# Side-chain changes in a minibinder against fission yeast ketol-acid reductoisomerase

The target is the KARI C-terminal knotted domain of the probable mitochondrial ketol-acid reductoisomerase from Schizosaccharomyces pombe.

Target sequence: TFKKEVISDLVGERGCLMGGINGLFLAQYQVLRERGHSPAEAFNETVEEATQSLYPLIGKYGLDYMFAACSTTARRGAIDWTPRFLEANKKVLNELYDNVENGNEAKRSLEYNSAPNYRELYDKELEEIRNLEIWKAGEVVRSLRPEH

Starting binder: SDDEEEERDSLEQLKHYYDNFMLLLLLVALDEDGDDDVLDSDEMIDIIRRFLVQIKKFMEGAENPEIREEFIAVYDLYVRLLRELERAQ

Predicted complex (target, then binder):
Amino acid sequence: TFKKEVISDLVGERGCLMGGINGLFLAQYQVLRERGHSPAEAFNETVEEATQSLYPLIGKYGLDYMFAACSTTARRGAIDWTPRFLEANKKVLNELYDNVENGNEAKRSLEYNSAPNYRELYDKELEEIRNLEIWKAGEVVRSLRPEH
Amino acid sequence: SDDEEEERDSLEQLKHYYDNFMLLLLLVALDEDGDDDVLDSDEMIDIIRRFLVQIKKFMEGAENPEIREEFIAVYDLYVRLLRELERAQ
């Protein structure tokens, strides 16, 4: 139905498609930085390896293939920690779904979208994201790739 | 080109309005009482019909096939919105 499609779109983009991935990258980056890893190391071990090496395998061949392409040590760790991430993410996603279903998320989006200067406000938010340490580290890492 | 820049700006505006119409329709669907501040469905239908006329002109006038395909896709999205509004009446 239209209603269910729109609900799933709002949950999806706030969740695993955009918001959830960004939150996970930020959280792991921050933990690595707090524990003494450099910005380049923290970026490489989160965003870079995930997006450039592992996630494309999931999309092309499936998760089991990507796991099988990794060492048995990596597989053990990923499998052992999946339930913890599942539990934590379900708590957030249920709260998110409730806020989509009660209309709060739609009202919030309409409020921001209706501002006469909404393009400037959204551009400012993107600039703030670009200036976060993680994404500045990303610019340096991307500039060093062997691709032309 | 200046023409392609204007066409891309129009595409962005049309997608922005589409998102807002989609959100308004969701709010109507979530509010079974019908006692809210959302736009009158007759007004939304009239606005969407005017947008469809304008999008069709963009489709017919766009020389870049990639841009034309984007206008066709946006046209289809607005047709779907119109059908949902008419069904909800």

Nothing here has been tested at the bench: all structures and effects on binding are model predictions.

## Mutant 1: H16F, N20F, E84I

Binder H16 lies against target N113 and Y118, hydrogen-bonding to the N113 backbone. Binder N20 touches target L110 and also bonds to N113, while binder E84 meets target F2.

Predicted binding is greatly reduced, and the model cannot place the binder reliably. Phenylalanine side chains cannot make those hydrogen bonds, a plausible cause, though E84I may contribute.

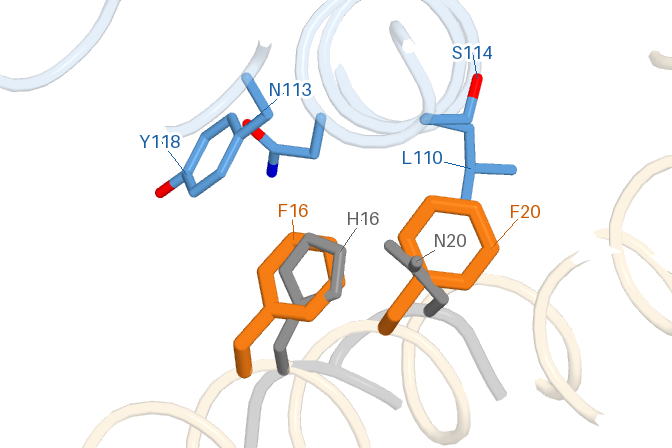
N20F and H16F near target L110, N113, S114 and Y118, with old side chains gray, new ones orange and target residues blue. Here and below, any dashes link polar atoms that lie close in one sampled model; a bond that most other predictions lack is treated as absent in the text.

## Mutant 2: L30M

Binder L30, in helix 1, rests against target E101.

The modelled interaction gets weaker. Methionine keeps E101 and reaches target I7, but binder A29 loses target K3. The longer, more flexible chain may disturb its neighbors' fit.

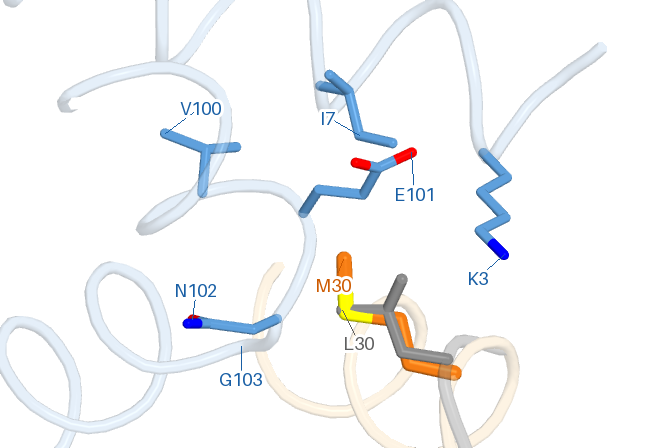
L30M with target K3, I7 and V100 through G103.

## Mutant 3: D9W, L23N, L27Y

Binder D9 forms a salt bridge with target R119. Binder L23 sits among target L10, A106, S109 and L110, and binder L27 covers target G103, A106 and K107.

This is expected to be a much weaker binder, with no dependable docking arrangement. Losing a charge pair, putting an amide in a greasy site and crowding a ring against the target helix could each be responsible.

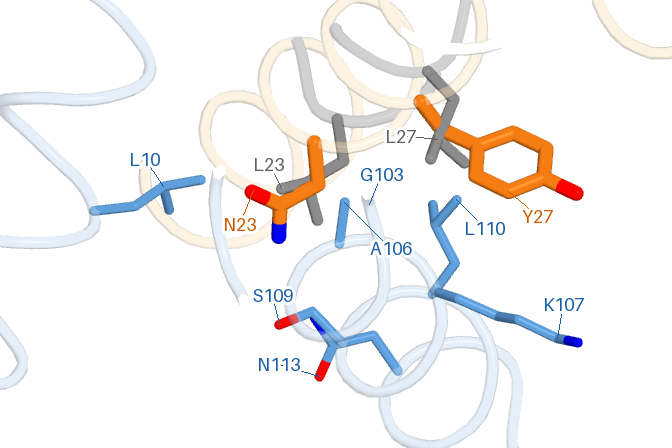
L23N and L27Y near target L10, G103, A106, K107 and L110.

## Mutant 4: L23V, R80K

The changes replace binder L23, which nestles by target L10 and L110, and binder R80, which pairs with target E5.

Predicted binding drops sharply, leaving the binder's position uncertain. Valine is shorter than leucine and less comfortable in helices, so I suspect L23V, but the changes are not separated.

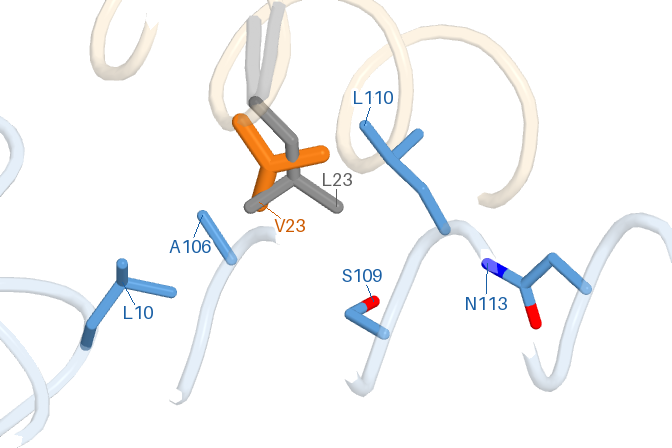
L23V with target L10, A106, S109, L110 and N113.

## Mutant 5: V38A, P65E

Neither binder V38, in a loop, nor binder P65, in helix 3, consistently touches the target.

The modelled interaction gets much stronger, making this the best design so far, and both changes carry forward. A38 only grazes target N102, and E65 stays out of contact. Helix 1 gains contacts with target R119, N113 and K3 while losing others. These shifts do not explain so large a gain, which may be indirect.

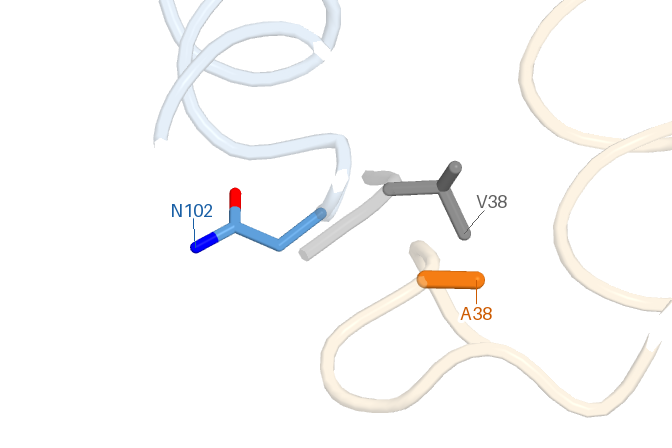
V38A near target N102, with the old binder overlaid on the new pose.

## Mutant 6: L26Y, R50G, F51V

Binder L26 touches target K3 and V6. In helix 2, binder R50 hydrogen-bonds to target S114, and binder F51 lies across target L110, N113 and S114.

Predicted binding is reduced. Y26 adds target F2 and I7 and bonds to the E101 backbone, but G50 and V51 both lose the target. The helix 2 losses may outweigh anything the ring offers.

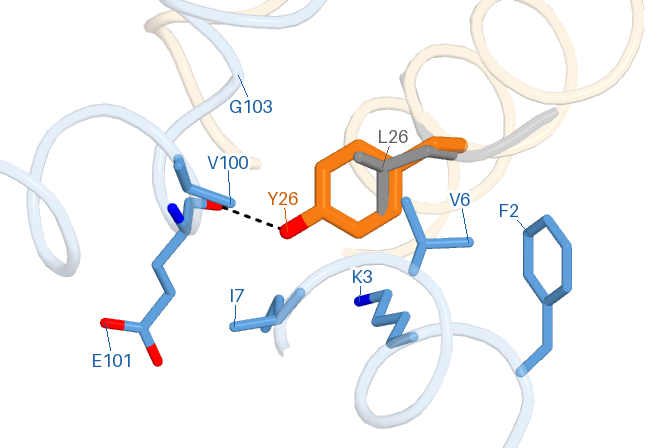
L26Y with target F2, K3, V6, I7 and E101.

## Mutant 7: L27N

In the best design so far, binder L27 covers target G103, A106 and L110.

A much weaker binder is expected. Asparagine only skims that surface, binder I47 loses target L110, and binder D33 loses its salt bridge to target K3. This largely nonpolar patch appears to need a hydrophobic partner.

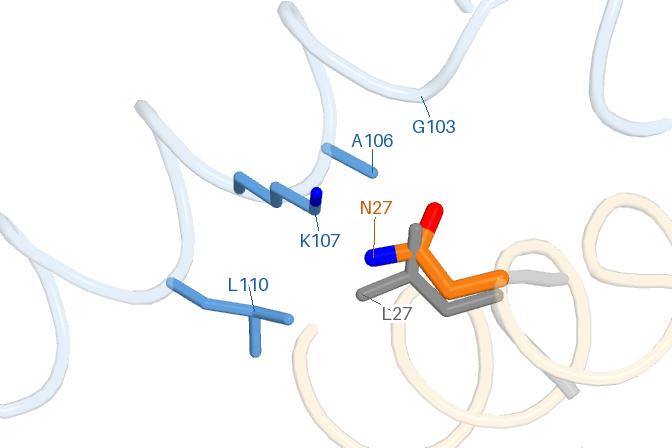
L27N with target G103, A106, K107 and L110.

## Mutant 8: L39V

Binder L39, in the loop before helix 2, leans on target K107.

The modelled interaction weakens. V39 no longer meets the target, and helix 1 gives up the R119, N113 and K3 contacts gained in mutant 5. Valine's branching near the backbone may alter how the loop sits.

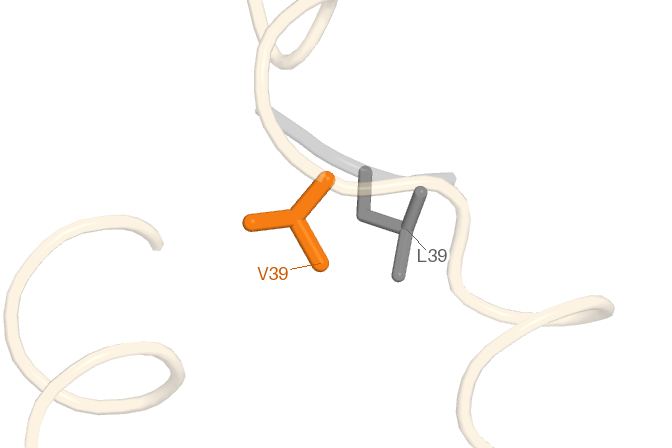
L39V, with the old binder overlaid on the new pose and no target residue near enough to show.

## Mutant 9: Q13R

Binder Q13 hydrogen-bonds to target Y118 and lies against target R119.

Predicted binding is reduced. The new arginine sits close to R119, so repulsion is the likely cause. A salt bridge appears between binder E12 and target R119 but apparently does not compensate.

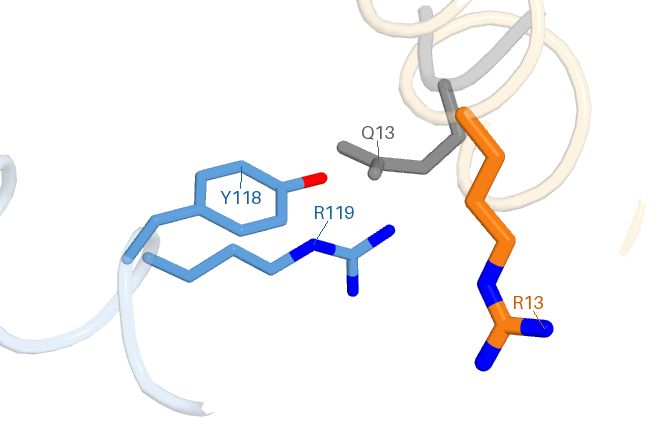
Q13R beside target Y118 and R119.

## Mutant 10: D9E, E43S

Binder D9 and E43 form salt bridges with target R119 and K107, respectively.

This mutant is expected to bind more weakly. E9 keeps its bridge, S43 has no partner, and the binder shifts on the target. Losing the charge opposite K107 is the simplest explanation, though it is not isolated.

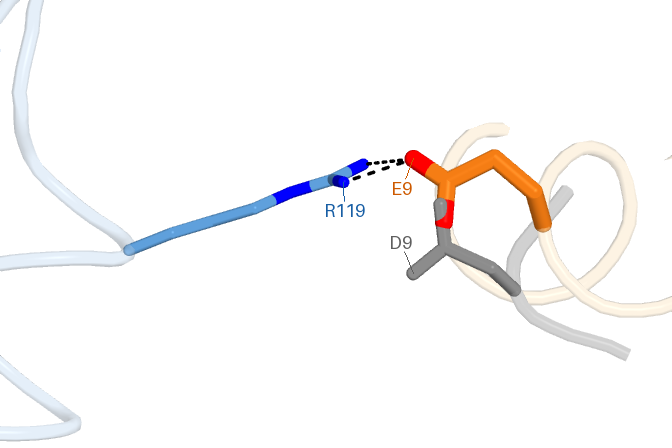
D9E beside target R119.

## Mutant 11: L27N, D37N, I47V

Binder L27 and I47 both touch target L110, while binder D37 brushes target N102.

Predicted binding falls steeply, and no reliable complex emerges. L27N alone already causes a large drop, so this says little about the other changes.

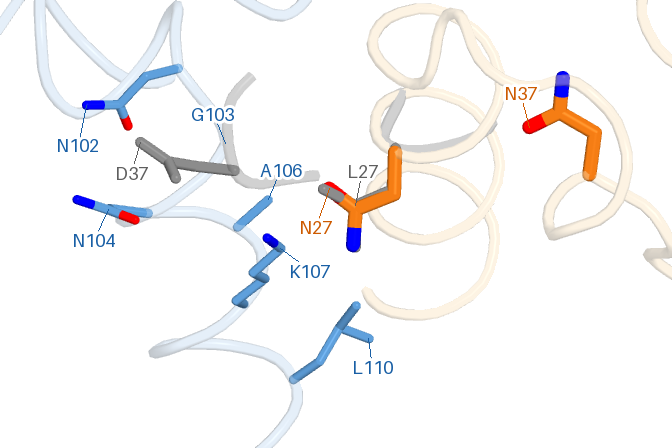
L27N and D37N near target N102, G103, A106, K107 and L110.

## Mutant 12: D37Q, E43D, R50Q

Binder D37 lies at the edge of target N102, binder E43 pairs with target K107, and binder R50 bonds to target S114.

The modelled interaction is far weaker. None of the new side chains holds a contact, and the binder moves. D43 keeps the charge yet loses the bridge, suggesting that reach matters, although the blame may be shared.

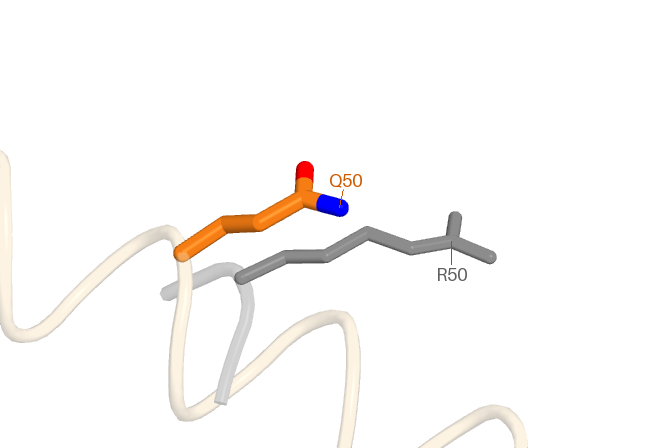
R50Q, with the old binder overlaid on the new pose and no target residue within drawing range.

## Mutant 13: D33N, L39E, R50I

Binder D33 pairs with target K3, binder L39 touches target K107, and binder R50 bonds to target S114.

Predicted binding is reduced, and all these contacts disappear. Asparagine lacks the charge for K3, isoleucine cannot replace the hydrogen bond, and E39 does not pair with K107 despite its charge. Any of these could matter.

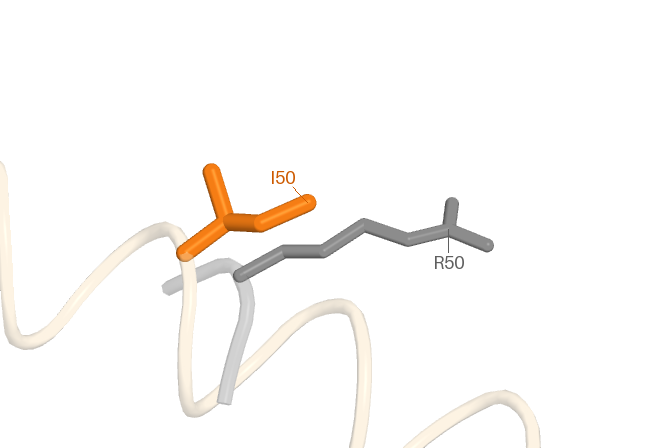
R50I, with the old binder overlaid on the new pose and no target residue close enough to appear.

## Mutant 14: F51L, M59I

Binder F51 spans target L110, N113 and S114, whereas binder M59 has no lasting target contact.

Predicted binding is essentially unchanged, and neither change is kept. L51 retains only S114, and I59 stays off the target. Binder Q54 gains a hydrogen bond to the target N113 backbone as binder H16 loses its own. A sizable aliphatic side chain seems tolerable at 51.

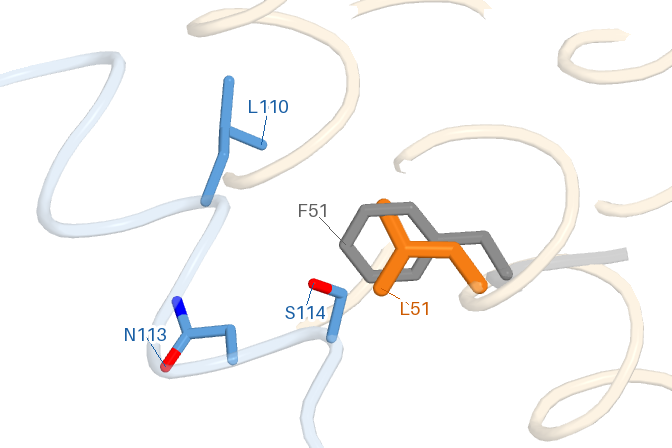
F51L with target L110, N113 and S114.

## Mutant 15: L26F

Binder L26 rests against target K3 and V6.

Predicted binding is improved, and L26F joins the best design so far. The ring keeps both contacts and adds target F2, I7 and A106, probably filling hydrophobic space between the target helices that leucine leaves open. Tyrosine reaches much the same surface in mutant 6, where the accompanying changes may mask a benefit.

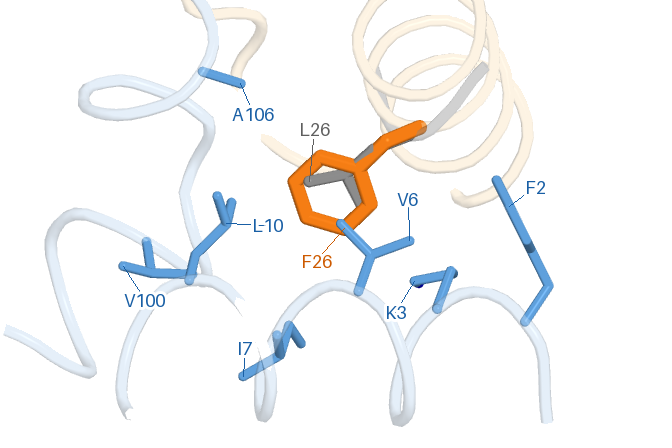
L26F among target F2, K3, V6, I7 and A106.

## Mutant 16: D9E, L39A, F51D

Binder D9 pairs with target R119, binder L39 touches target K107, and binder F51 covers target L110, N113 and S114.

The modelled interaction gets weaker. A39 still meets K107, but E9 loses its bridge this time and D51 only grazes S114. Both the missing charge pair and the lost cover over L110 are plausible causes.

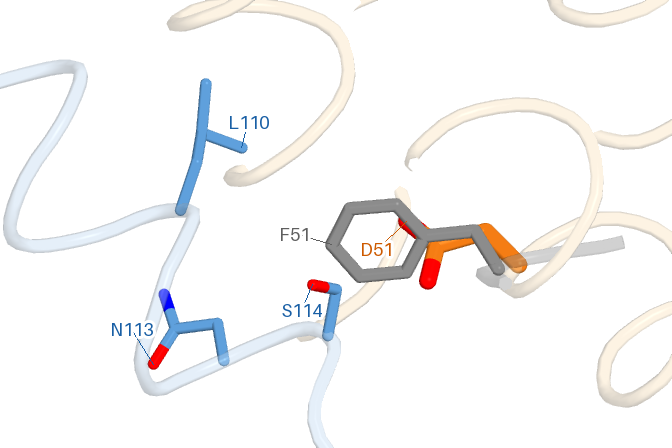
F51D with target L110, N113 and S114.

## Mutant 17: F51H

Binder F51, lying over target L110, N113 and S114, is changed alone.

This is expected to be a far weaker binder. H51 keeps only S114, and binder L27 loses target L110. Leucine shows the same losses in mutant 14 without a penalty, so contacts do not explain the difference. Hydrophobicity may matter more here than having a ring.

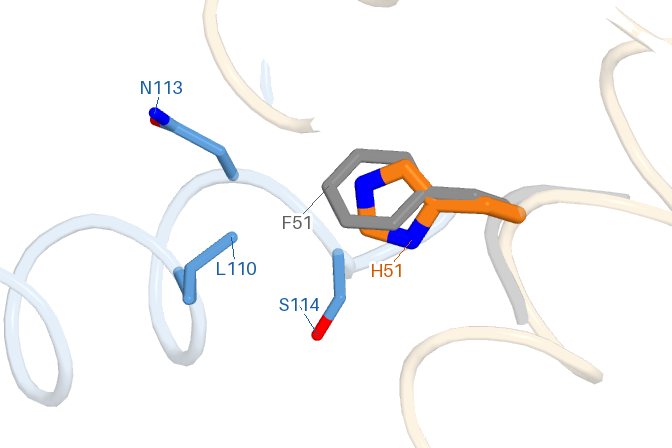
F51H with target L110, N113 and S114.

## Mutant 18: M22R, L25K, K57N

Binder M22 and L25 both touch target F2, while binder K57 is out of contact.

Predicted binding stays about level, and the changes are not kept. R22 and K25 still meet F2, presumably through their hydrocarbon stems. R22 also adds target V6 and a salt bridge to target D9, which brings no net gain in this combination.

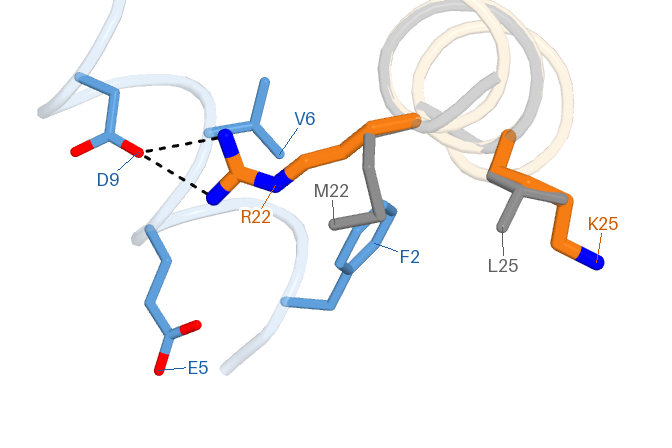
M22R and L25K near target F2, E5, V6 and D9.

## Mutant 19: M22R, D36T, F58N

Binder M22 touches target F2, binder D36 brushes target N102, and binder F58 has no regular target partner.

The modelled interaction gets stronger, and all three changes are kept. R22 again meets target F2, V6 and D9, T36 hydrogen-bonds to the target N102 backbone, and N58 stays out of contact. Binder E12 and Q54 gain bonds to target R119 and N113, while binder Q13 loses its bond to target Y118. No single change can be credited.

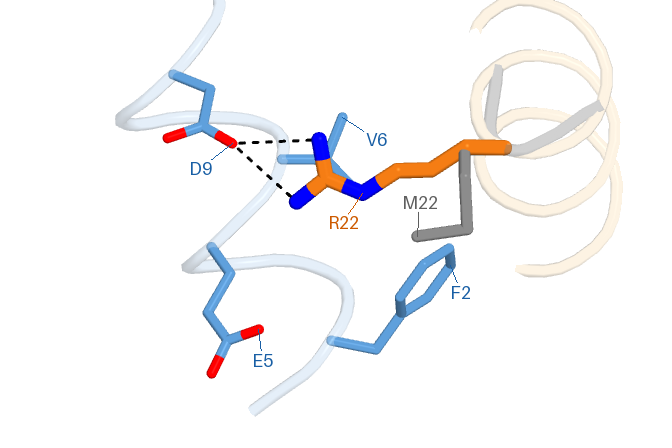
M22R near target F2, E5, V6 and D9.

## The resulting design

Mutant 19 is the best overall, carrying M22R, L26F, D36T, V38A, F58N and P65E. It has a confidently modelled interface and is predicted to bind much more strongly than the starting design.

Final binder: SDDEEEERDSLEQLKHYYDNFRLLLFLVALDEDGDTDALDSDEMIDIIRRFLVQIKKNMEGAENEEIREEFIAVYDLYVRLLRELERAQ

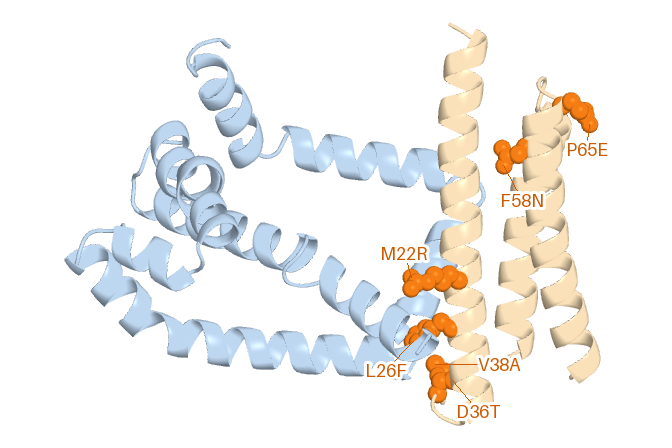
The final complex, with the target pale blue, the binder pale orange and side chains that differ from the start as orange spheres.

## What the predictions favor for this target

The predictions favor a hydrophobic center on binder helix 1: F26 against target F2, V6, I7 and A106, with L23, L24 and L27 around target A106 and L110. Helix 2 adds I47 and a large hydrophobic residue at 51, either phenylalanine or apparently leucine. The evidence is cleanest at 26, 27 and 51, each of which is changed alone.

Around that center, the favored design matches charges. Binder D9 and E12 face target R119, D33 and D35 face target K3, E43 faces target K107, and R22 faces target D9. Binder H16, N20, R50 and Q54 hydrogen-bond around target N113 and S114, while T36 and the A38 backbone tie the loop to target N102 and K107. Support for these comes from combined changes or modelled contacts alone. A38 and E65 are worth keeping together, although their predicted benefit is unexplained.

The predictions argue against polar replacements at binder 27 and 51, a positive charge at 13, methionine at 30 and valine at 39. Less certainly, they disfavor shortening L23, E43 or R50, or putting phenylalanines at 16 and 20.